The target was the phosphoglycerate/bisphosphoglycerate mutase of Acetobacter orientalis.

Target sequence: MNSIKPTPPIRLVCFAAPLPPEVKQGCFPAAEARVSVKNIEEILDYTNHFYAAEHIILAPDVHIDPPPLSAALAPLTEPALHDRCHGLWHGQNLRSVPQEALARYVREEDFAPPEGETGHQFQARISTWLLQATLHGCTLVVARPPVVRALAVHALGGQSTLTHHLDSEPETATILTHHAGHWRVRQYGARV

Starting nanobody (VHH) binder, with both chains numbered sequentially: QVQLVESGGGLVQAGGSLRLSCAASGFIIGLHFMGWYRQAPGKQRELVAAISSGGRTYYGDSVKGRFTISRGNAKNTVYLQMNSLSVEDTAVYYCARILDPYISLVLAEFAAYWGQGTQVTVSS

Co-folded model of the target and the binder:
């Protein structure tokens, strides 16, 4: 072979969904709640400034209403991109769980709420999804803020402890590119 | 050395206003989530207001519409403008750098760095 044909680049524009109302009230995210994204056309306009959006992937705990104007961009729901599972702590007030356990939840990647995920397990689930996904062109991913951060952690070659160094700010965009076996973070946590 | 110094507290009549300041040294406030928390006697600390690195603001339900958080990046200072004060606003107010904005916006005990606090007392 006298030449190498490069793999086409993959682009992920990841939008972090708004803060769930129960979290604003001092509770862990509810198990069955879905967060509404009401400005999808503004998010698409932002995305298209960088790359032409060809696909939308949606986490199961987020919904887009109103839907995209273009029928070609109907979102595909991806179950693996749900928020970290909080098990028996779902919906509970932060002050009603054991405070020593809450301290561990915040600081320890190997701690899980009862019947929930550890930080390490959560990161592994998101990393596994990205490694196994069949992606091409530009995909807009709409998911809760911790999921968007986990995608970026994977792109940086990091382990779950890297989350302590990155904000999980809602209603922001993160841009990840992949080419020739390398992920890069083009942008992290920009306001849309 | 990371340091946060609150000022601007004091005694004020109900219906009055105060402006709190939080001067930071040892880091750039514009690069972090910053928050104001308060603790009334016999109560736990609660979030009053927060401001993201990008300038988005968040408020506790009891202060929304009355308080405004802002920052002066040139002075490396976070402000809390408090209007229409009532006796229920009496507390020690703390400035803090927030570790994780998703969950810890409401978790006072886990903010990375705290100031020493400034007393606000609202008289009827």
């Amino acid at each position: 072979m006298n030449s190498i044909k490069p793999t086409p680049p993959i682009r992920l524009v990841c939008f972090a969904a708004p803060l769930p109302p129960e979290v604003k009230q001092g509770c862990f995210p509810a198990a069955e709640a879905r967060v509404s994204v009401k400005n999808i056309e503004e998010i698409l306009d932002y995305t298209n400034h960088f790359y032409a959006a060809e696909h939308i992937i949606l986490a199961p705990d987020v919904h887009i209403d109103p839907p995209p104007l273009s029928a070609a961009l109907a979102p595909l729901t991806e179950p693996a991109l749900h928020d970290r599972c909080h098990g028996l702590w779902h919906g509970q007030n932060l002050r009603s769980v054991p405070q020593e356990a809450l301290a561990r939840y915040v600081r320890e990647e190997d701690f899980a709420p009862p019947e929930g995920e550890t930080g390490h397990q959560f990161q592994a689930r998101i990393s596994t999804w990205l490694l196994q996904a069949t992606l091409h062109g530009c995909t807009l991913v709409v998911a809760r803020p911790p999921v968007v951060r986990a995608l970026a952690v994977h792109a940086l070659g990091g382990q779950s402890t890297l989350t302590h160094h990155l904000d999980s700010e809602p209603e922001t965009a993160t841009i990840l590119t992949h080419h020739a076996g390398h992920w890069r973070v083009r942008q992290y946590g920009a306001r849309v | 050395q990371v340091q946060l110094v609150e000022s601007g507290g004091g005694l004020v009549q109900a219906g009055g206003s105060l402006r709190l300041s939080c001067a930071a040294s040892g880091f750039i406030i514009g690069l972090h989530f910053m928050g104001w928390y308060r603790q009334a006697p016999g109560k736990q600390r609660e979030l009053v207001a927060a401001i993201s690195s990008g300038g988005r603001t968040y408020y506790g339900d009891s202060v929304k519409g009355r308080f405004t958080i802002s920052r002066g990046n040139a002075k490396n200072t976070v402000y809390l403008q408090m209007n229409s004060l009532s006796v229920e606003d009496t507390a020690v107010y703390y400035c803090a750098r927030i570790l994780d904005p998703y969950i810890s916006l409401v978790l006072a005990e886990f903010a990375a760095y705290w100031g020493q606090g400034t007393q606000v007392t609202v008289s009827s």

All structures and binding outcomes here were predicted by computation, and none was measured in an experiment.

The first candidate paired F33R in CDR1 with S53W in CDR2. The binder's F33 had rested against target E169, which S53 only grazed. The binder bearing F33R/S53W was predicted to stick to the target worse than the starting design, which remained the incumbent. It had no reliable placement on the target, so the effects of the new charge and the added bulk could not be told apart.

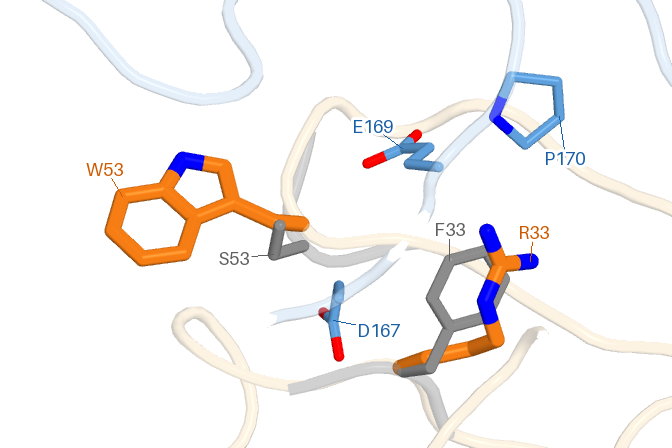
F33R/S53W laid onto the earlier pose near target D167, E169 and P170, with old side chains in gray, new ones in orange and target residues in blue. These views use one predicted model apiece and draw its polar contacts as dashes; a bond that most other predictions lack is treated as absent in the text.

Next, P101L replaced a CDR3 proline that lay against target D167 and S168. Bearing this mutation, the binder bound with about unchanged predicted strength, and the incumbent stayed. The leucine's contacts were uncertain, but the result suggested that another nonpolar side chain could stand in for the proline ring.

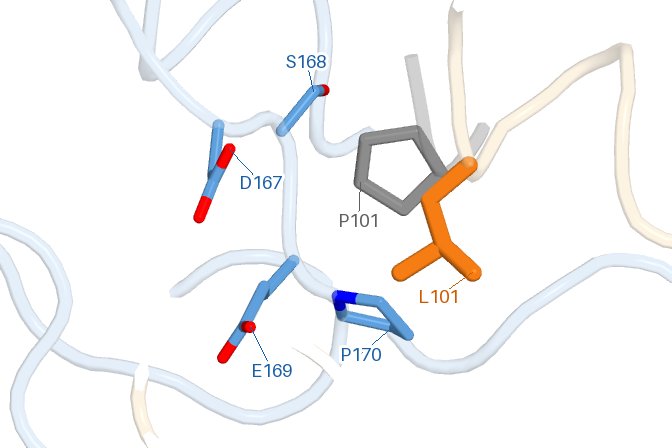
P101L beside the target stretch from D167 to P170.

F33E/Y102R exchanged two aromatic residues for charged ones. F33 had touched target E169, while Y102 in CDR3 had nestled among target L19, P20, P29, P145 and P146 and hydrogen-bonded to D83. According to the model, the pair likely diminished binding. No dependable pose emerged. A glutamate facing an acidic residue and an arginine in largely nonpolar surroundings were both plausible liabilities.

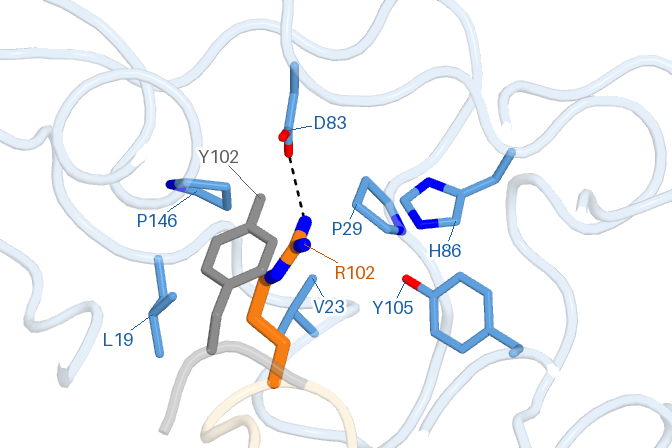
Y102R among target L19, P29, D83 and P146.

S52T/Y102F altered two binder residues with hydrogen bonds to the target, S52 in CDR2 to E169 and Y102 to D83. Predicted binding went down, and the new contacts could not be established. Phenylalanine lacks the hydroxyl that presumably reached D83, and threonine adds a methyl group that might have crowded E169, so either could have been responsible.

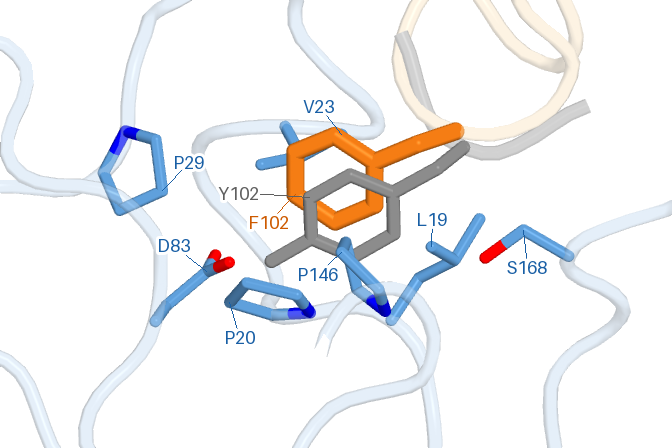
Y102F near target L19, P20, P29 and D83.

F33Y added a hydroxyl to the CDR1 ring that leaned on target E169. With this mutation, the binder was expected to bind less tightly. There was no trustworthy pose to explain why, although the result suggested that the position had little tolerance for even a small polar addition.

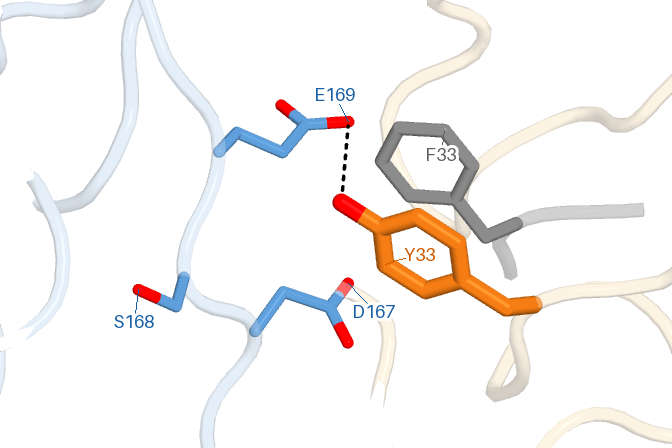
F33Y next to target D167, S168 and E169.

P101H/F110M changed two parts of CDR3: the proline against target D167 and S168, and a phenylalanine lying on the target's helical residues L102, A103 and V106. The pair appeared to impair modelled binding, and the binder's placement was unclear. Since leucine had been tolerated at position 101, losing proline seemed an insufficient explanation. The polar histidine ring or the loss of the flat F110 surface may have mattered more.

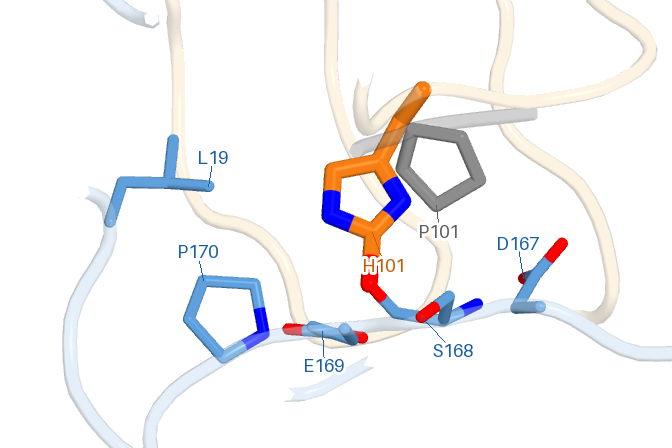
P101H with target L19 and the stretch from D167 to P170.

G54S gave a side chain to a CDR2 glycine that had only brushed target E169 and R191. The binder bearing G54S was predicted to stick better than the incumbent, and took its place. The serine hydrogen-bonded to E169 and rested against R191, which also bonded to its backbone. A small polar group apparently suited these charged neighbors well enough to outweigh the loss of packing between binder Y58 and target P170, and between binder L107 and target L102.

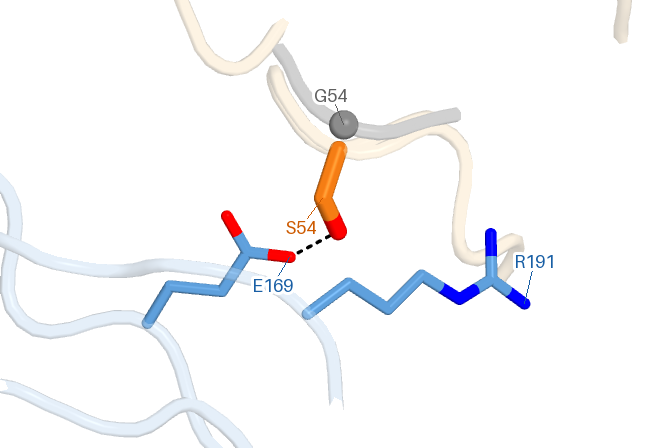
G54S alongside target E169 and R191.

On this new background, D100G removed a CDR3 side chain that made only glancing contact with target S168. Bearing D100G, the binder was computed to bind far less strongly and had no well-defined pose. D100 had formed a salt bridge with target R149 in the starting design, but its slight contact in the incumbent did not explain so large a loss. Glycine may have made the loop too flexible.

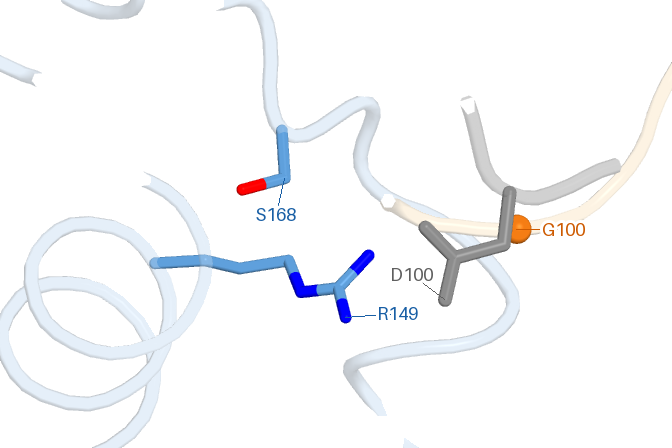
D100G near target R149 and S168.

F33W/S54G enlarged the ring against target E169 and removed the serine bonded to target E169 and R191. From what the model said, this likely weakened binding, though it offered no firm placement. Giving up the serine, which had helped on its own, probably contributed, leaving the effect of tryptophan unknown.

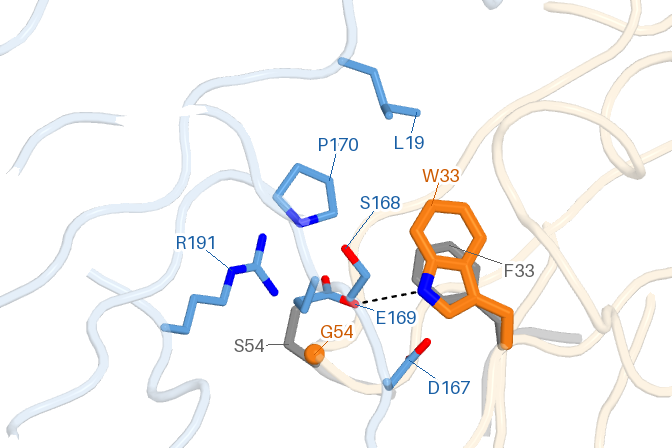
F33W/S54G with target D167, E169 and R191.

F33N instead put a small polar amide in place of the ring beside target E169. Computed binding fell steeply, with no reliable contacts to inspect. Taken with F33Y, this suggested a preference for a wholly nonpolar ring, which may have both covered the target surface and supported the binder's own loops.

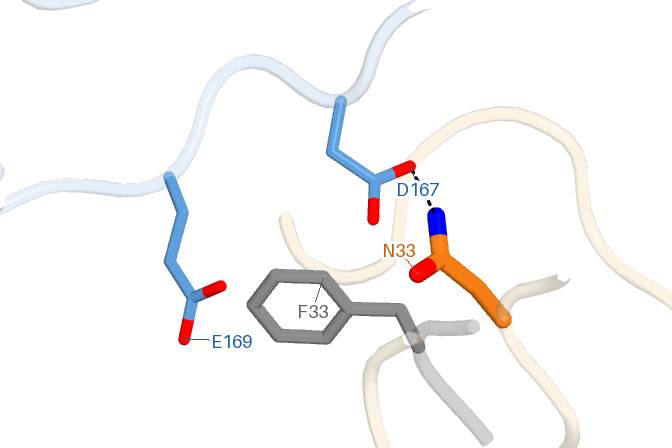
F33N facing target D167 and E169.

E109W introduced tryptophan at a CDR3 glutamate that scarcely reached target Q99 and R107. With E109W, the binder was expected to bind far less tightly. The sparse original contacts did not account for this, and the new ones were uncertain. The large ring may have disturbed the loop, or the negative charge may have been useful near the target's arginine.

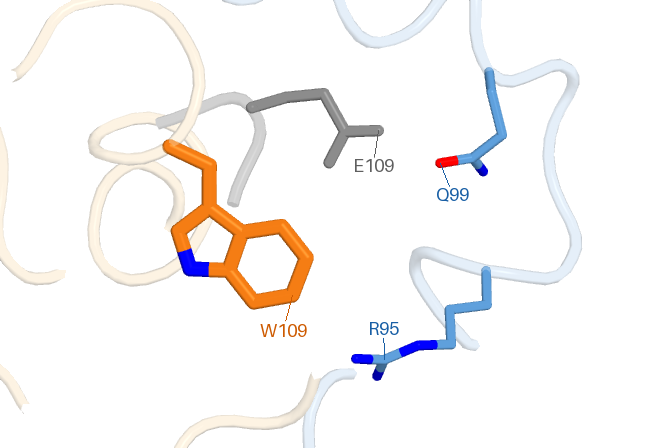
E109W laid onto the earlier pose near target R95 and Q99.

S54G/Y102P removed the serine bonded to target E169 and R191 together with the CDR3 tyrosine. In the incumbent, that tyrosine touched target L19, P20, P145 and P146 and hydrogen-bonded to D83 and R144. The pair appeared to impair predicted binding severely and yielded no credible pose. Proline could have removed aromatic packing and bent the loop, adding to the cost of losing the serine, but its share was not isolated.

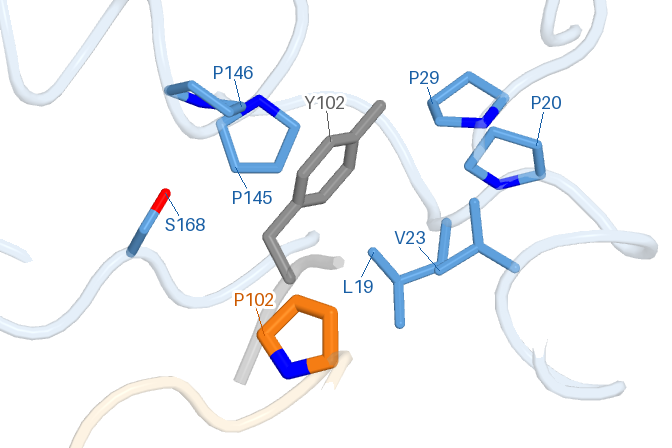
Y102P amid target L19, P20, P145 and P146.

H32T shortened a CDR1 residue that lightly touched target D167. The binder bearing H32T was predicted to hold the target better, so the incumbent now carried H32T/G54S. The threonine itself only skimmed target H165 and D167, but binder L31 gained a backbone-to-backbone hydrogen bond with D167, and binder S53 bonded to D167 through both backbone and side chain. Meanwhile F33 left target E169, and Y102 lost its packing on target P20 and its bond to D83. The benefit was probably indirect, with the smaller residue letting CDR1 and CDR2 settle against the D167 loop.

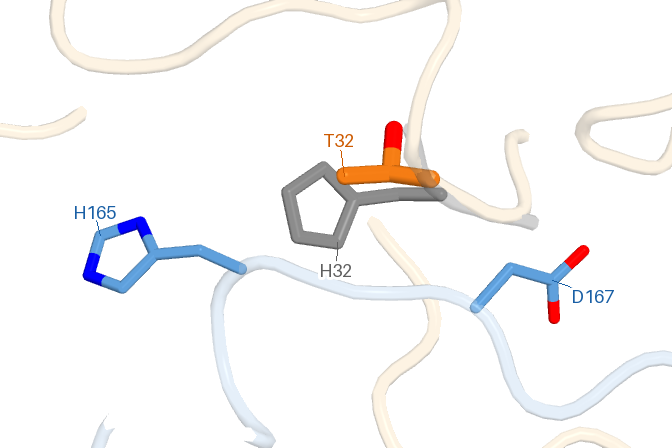
H32T near target H165 and D167, with the old binder laid onto the new pose.

F110N replaced the CDR3 ring that now lay across target Q99, L102 and A103. Bearing this mutation, the binder bound less strongly in the prediction. The asparagine hardly reached target V106, and the pose shifted. Binder framework residues Q44 and R45 gained hydrogen bonds to target R95, and D100 formed a salt bridge with target R149, but L31, F33 and S53 lost contacts with target D167. The helix seemed to need a nonpolar partner, and the new polar contacts apparently did not make up for the losses.

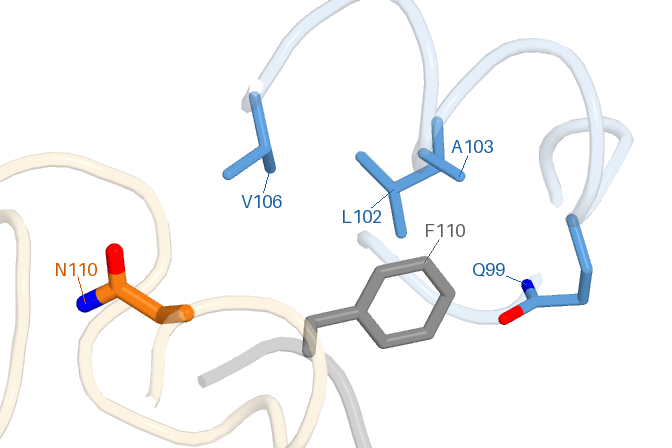
F110N against target Q99, L102, A103 and V106.

A111G trimmed a CDR3 alanine at the fringe of target R107. By the model's account, it likely had little effect on binding, and it was not carried forward. The glycine just grazed target V106, and binder R97 gained a hydrogen bond to target H165. The methyl group seemed to contribute little, or else the new bond offset its loss.

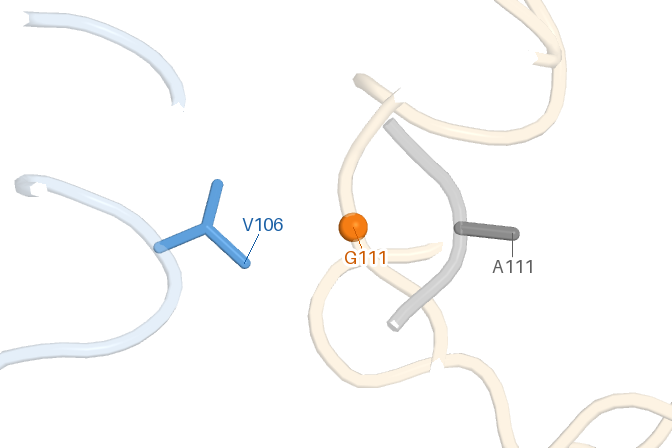
A111G beside target V106.

R56L changed a CDR2 arginine that formed a salt bridge with target E169, hydrogen-bonded to the backbone of P170 and E171, and lay against the like-charged R191. Predicted binding dropped sharply. Leucine kept only the packing on R191. Elsewhere, binder G55 and A112 lost their backbone bonds to target R191 and R107, respectively, and F110 came away from target Q99. The arginine's polar network was probably worth much more than any relief from charge repulsion.

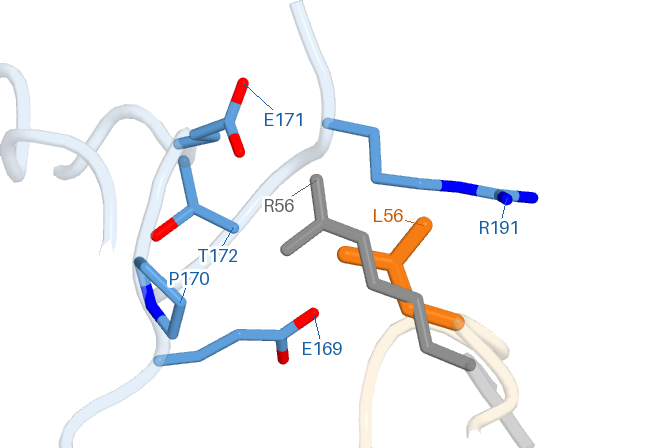
R56L with target E169, P170, E171 and R191.

T32E placed an acidic side chain where the binder's threonine had made faint contact with target H165 and D167. With T32E, the binder was expected to bind much less tightly. The glutamate found no stable partner, and the pose moved. Binder Y58 gained packing on target P170, as did Y102 on target P20 and P29, while L31, F33 and S53 lost contacts with target D167. A longer side chain repelled by D167 would fit both this result and the earlier advantage of compact, neutral threonine over histidine.

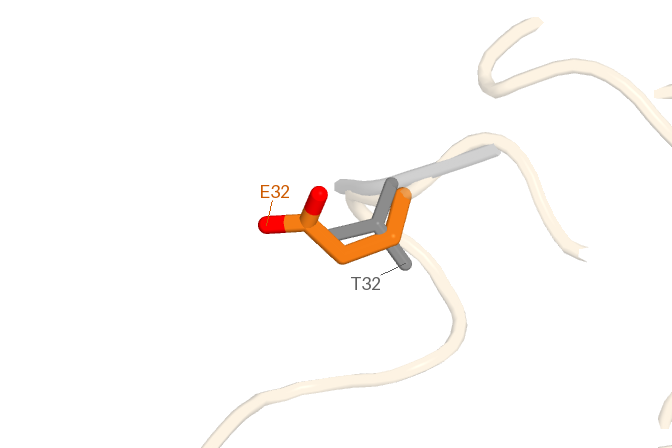
T32E with the old binder laid onto the new pose and no target residue close enough to be drawn.

Y102F/L107Y changed two CDR3 residues, of which Y102 now touched target L19 and V23, and L107 lay against target L94 and R95. The pair appeared to improve modelled binding, and this candidate became the incumbent. F102 fitted among target V23, G26, C27, F28 and L94, while Y107 met target Q99 and L102. Binder R97 gained a hydrogen bond to target H165, and D100 came to rest on target V106. The binder's own V106 moved from target G26 to R95, and its I103 left target L102.

Y102F had earlier accompanied a predicted loss when paired with S52T. At that stage the tyrosine still bonded to target D83, so its hydroxyl may have become dispensable once that bond disappeared with H32T. Alternatively, the partner mutations could have driven both results, since neither Y102F nor L107Y was tested alone.

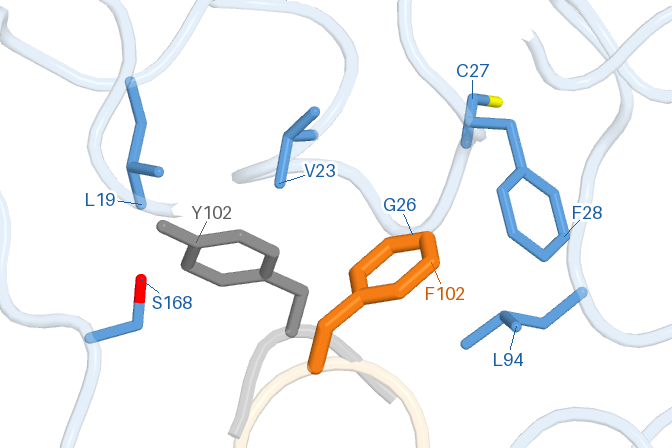
Y102F among target V23, G26, C27, F28 and L94.

The best design overall carried H32T/G54S/Y102F/L107Y. It was predicted to bind far better than the starting nanobody, with moderate confidence in the modelled interface.

Final sequence: QVQLVESGGGLVQAGGSLRLSCAASGFIIGLTFMGWYRQAPGKQRELVAAISSSGRTYYGDSVKGRFTISRGNAKNTVYLQMNSLSVEDTAVYYCARILDPFISLVYAEFAAYWGQGTQVTVSS

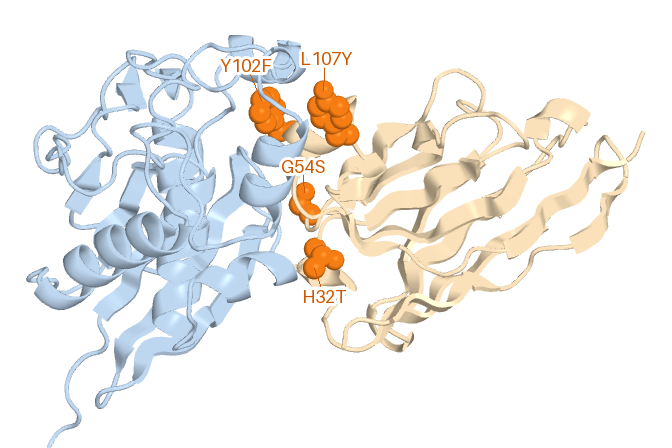
The whole final complex, with the target in pale blue, the binder in pale orange and the side chains that differ from the start as orange spheres.

The predictions favored a binder that met the target's charged D167, E169 and R191 with a polar network. In CDR2, that meant small hydrogen-bonding serines at positions 52 to 54 and an arginine at 56 to pair with E169 and reach the neighboring target backbone. In CDR1, it meant a compact, neutral residue at 32 and phenylalanine at 33, with the L31 backbone bonded to target D167.

For CDR3, the predictions favored mostly nonpolar and aromatic side chains. Binder F102 covered the target patch around V23 and F28, while binder L99, I103, V106, Y107 and F110 lined the target's helical surface from L94 to R107. The single changes to avoid were a more polar side chain at 33, a small polar one at 110, an acid at 32 and a nonpolar replacement for R56. Glycine at 100 and tryptophan at 109 were also strongly disfavored, a reminder that a residue with little direct contact was not necessarily free to change.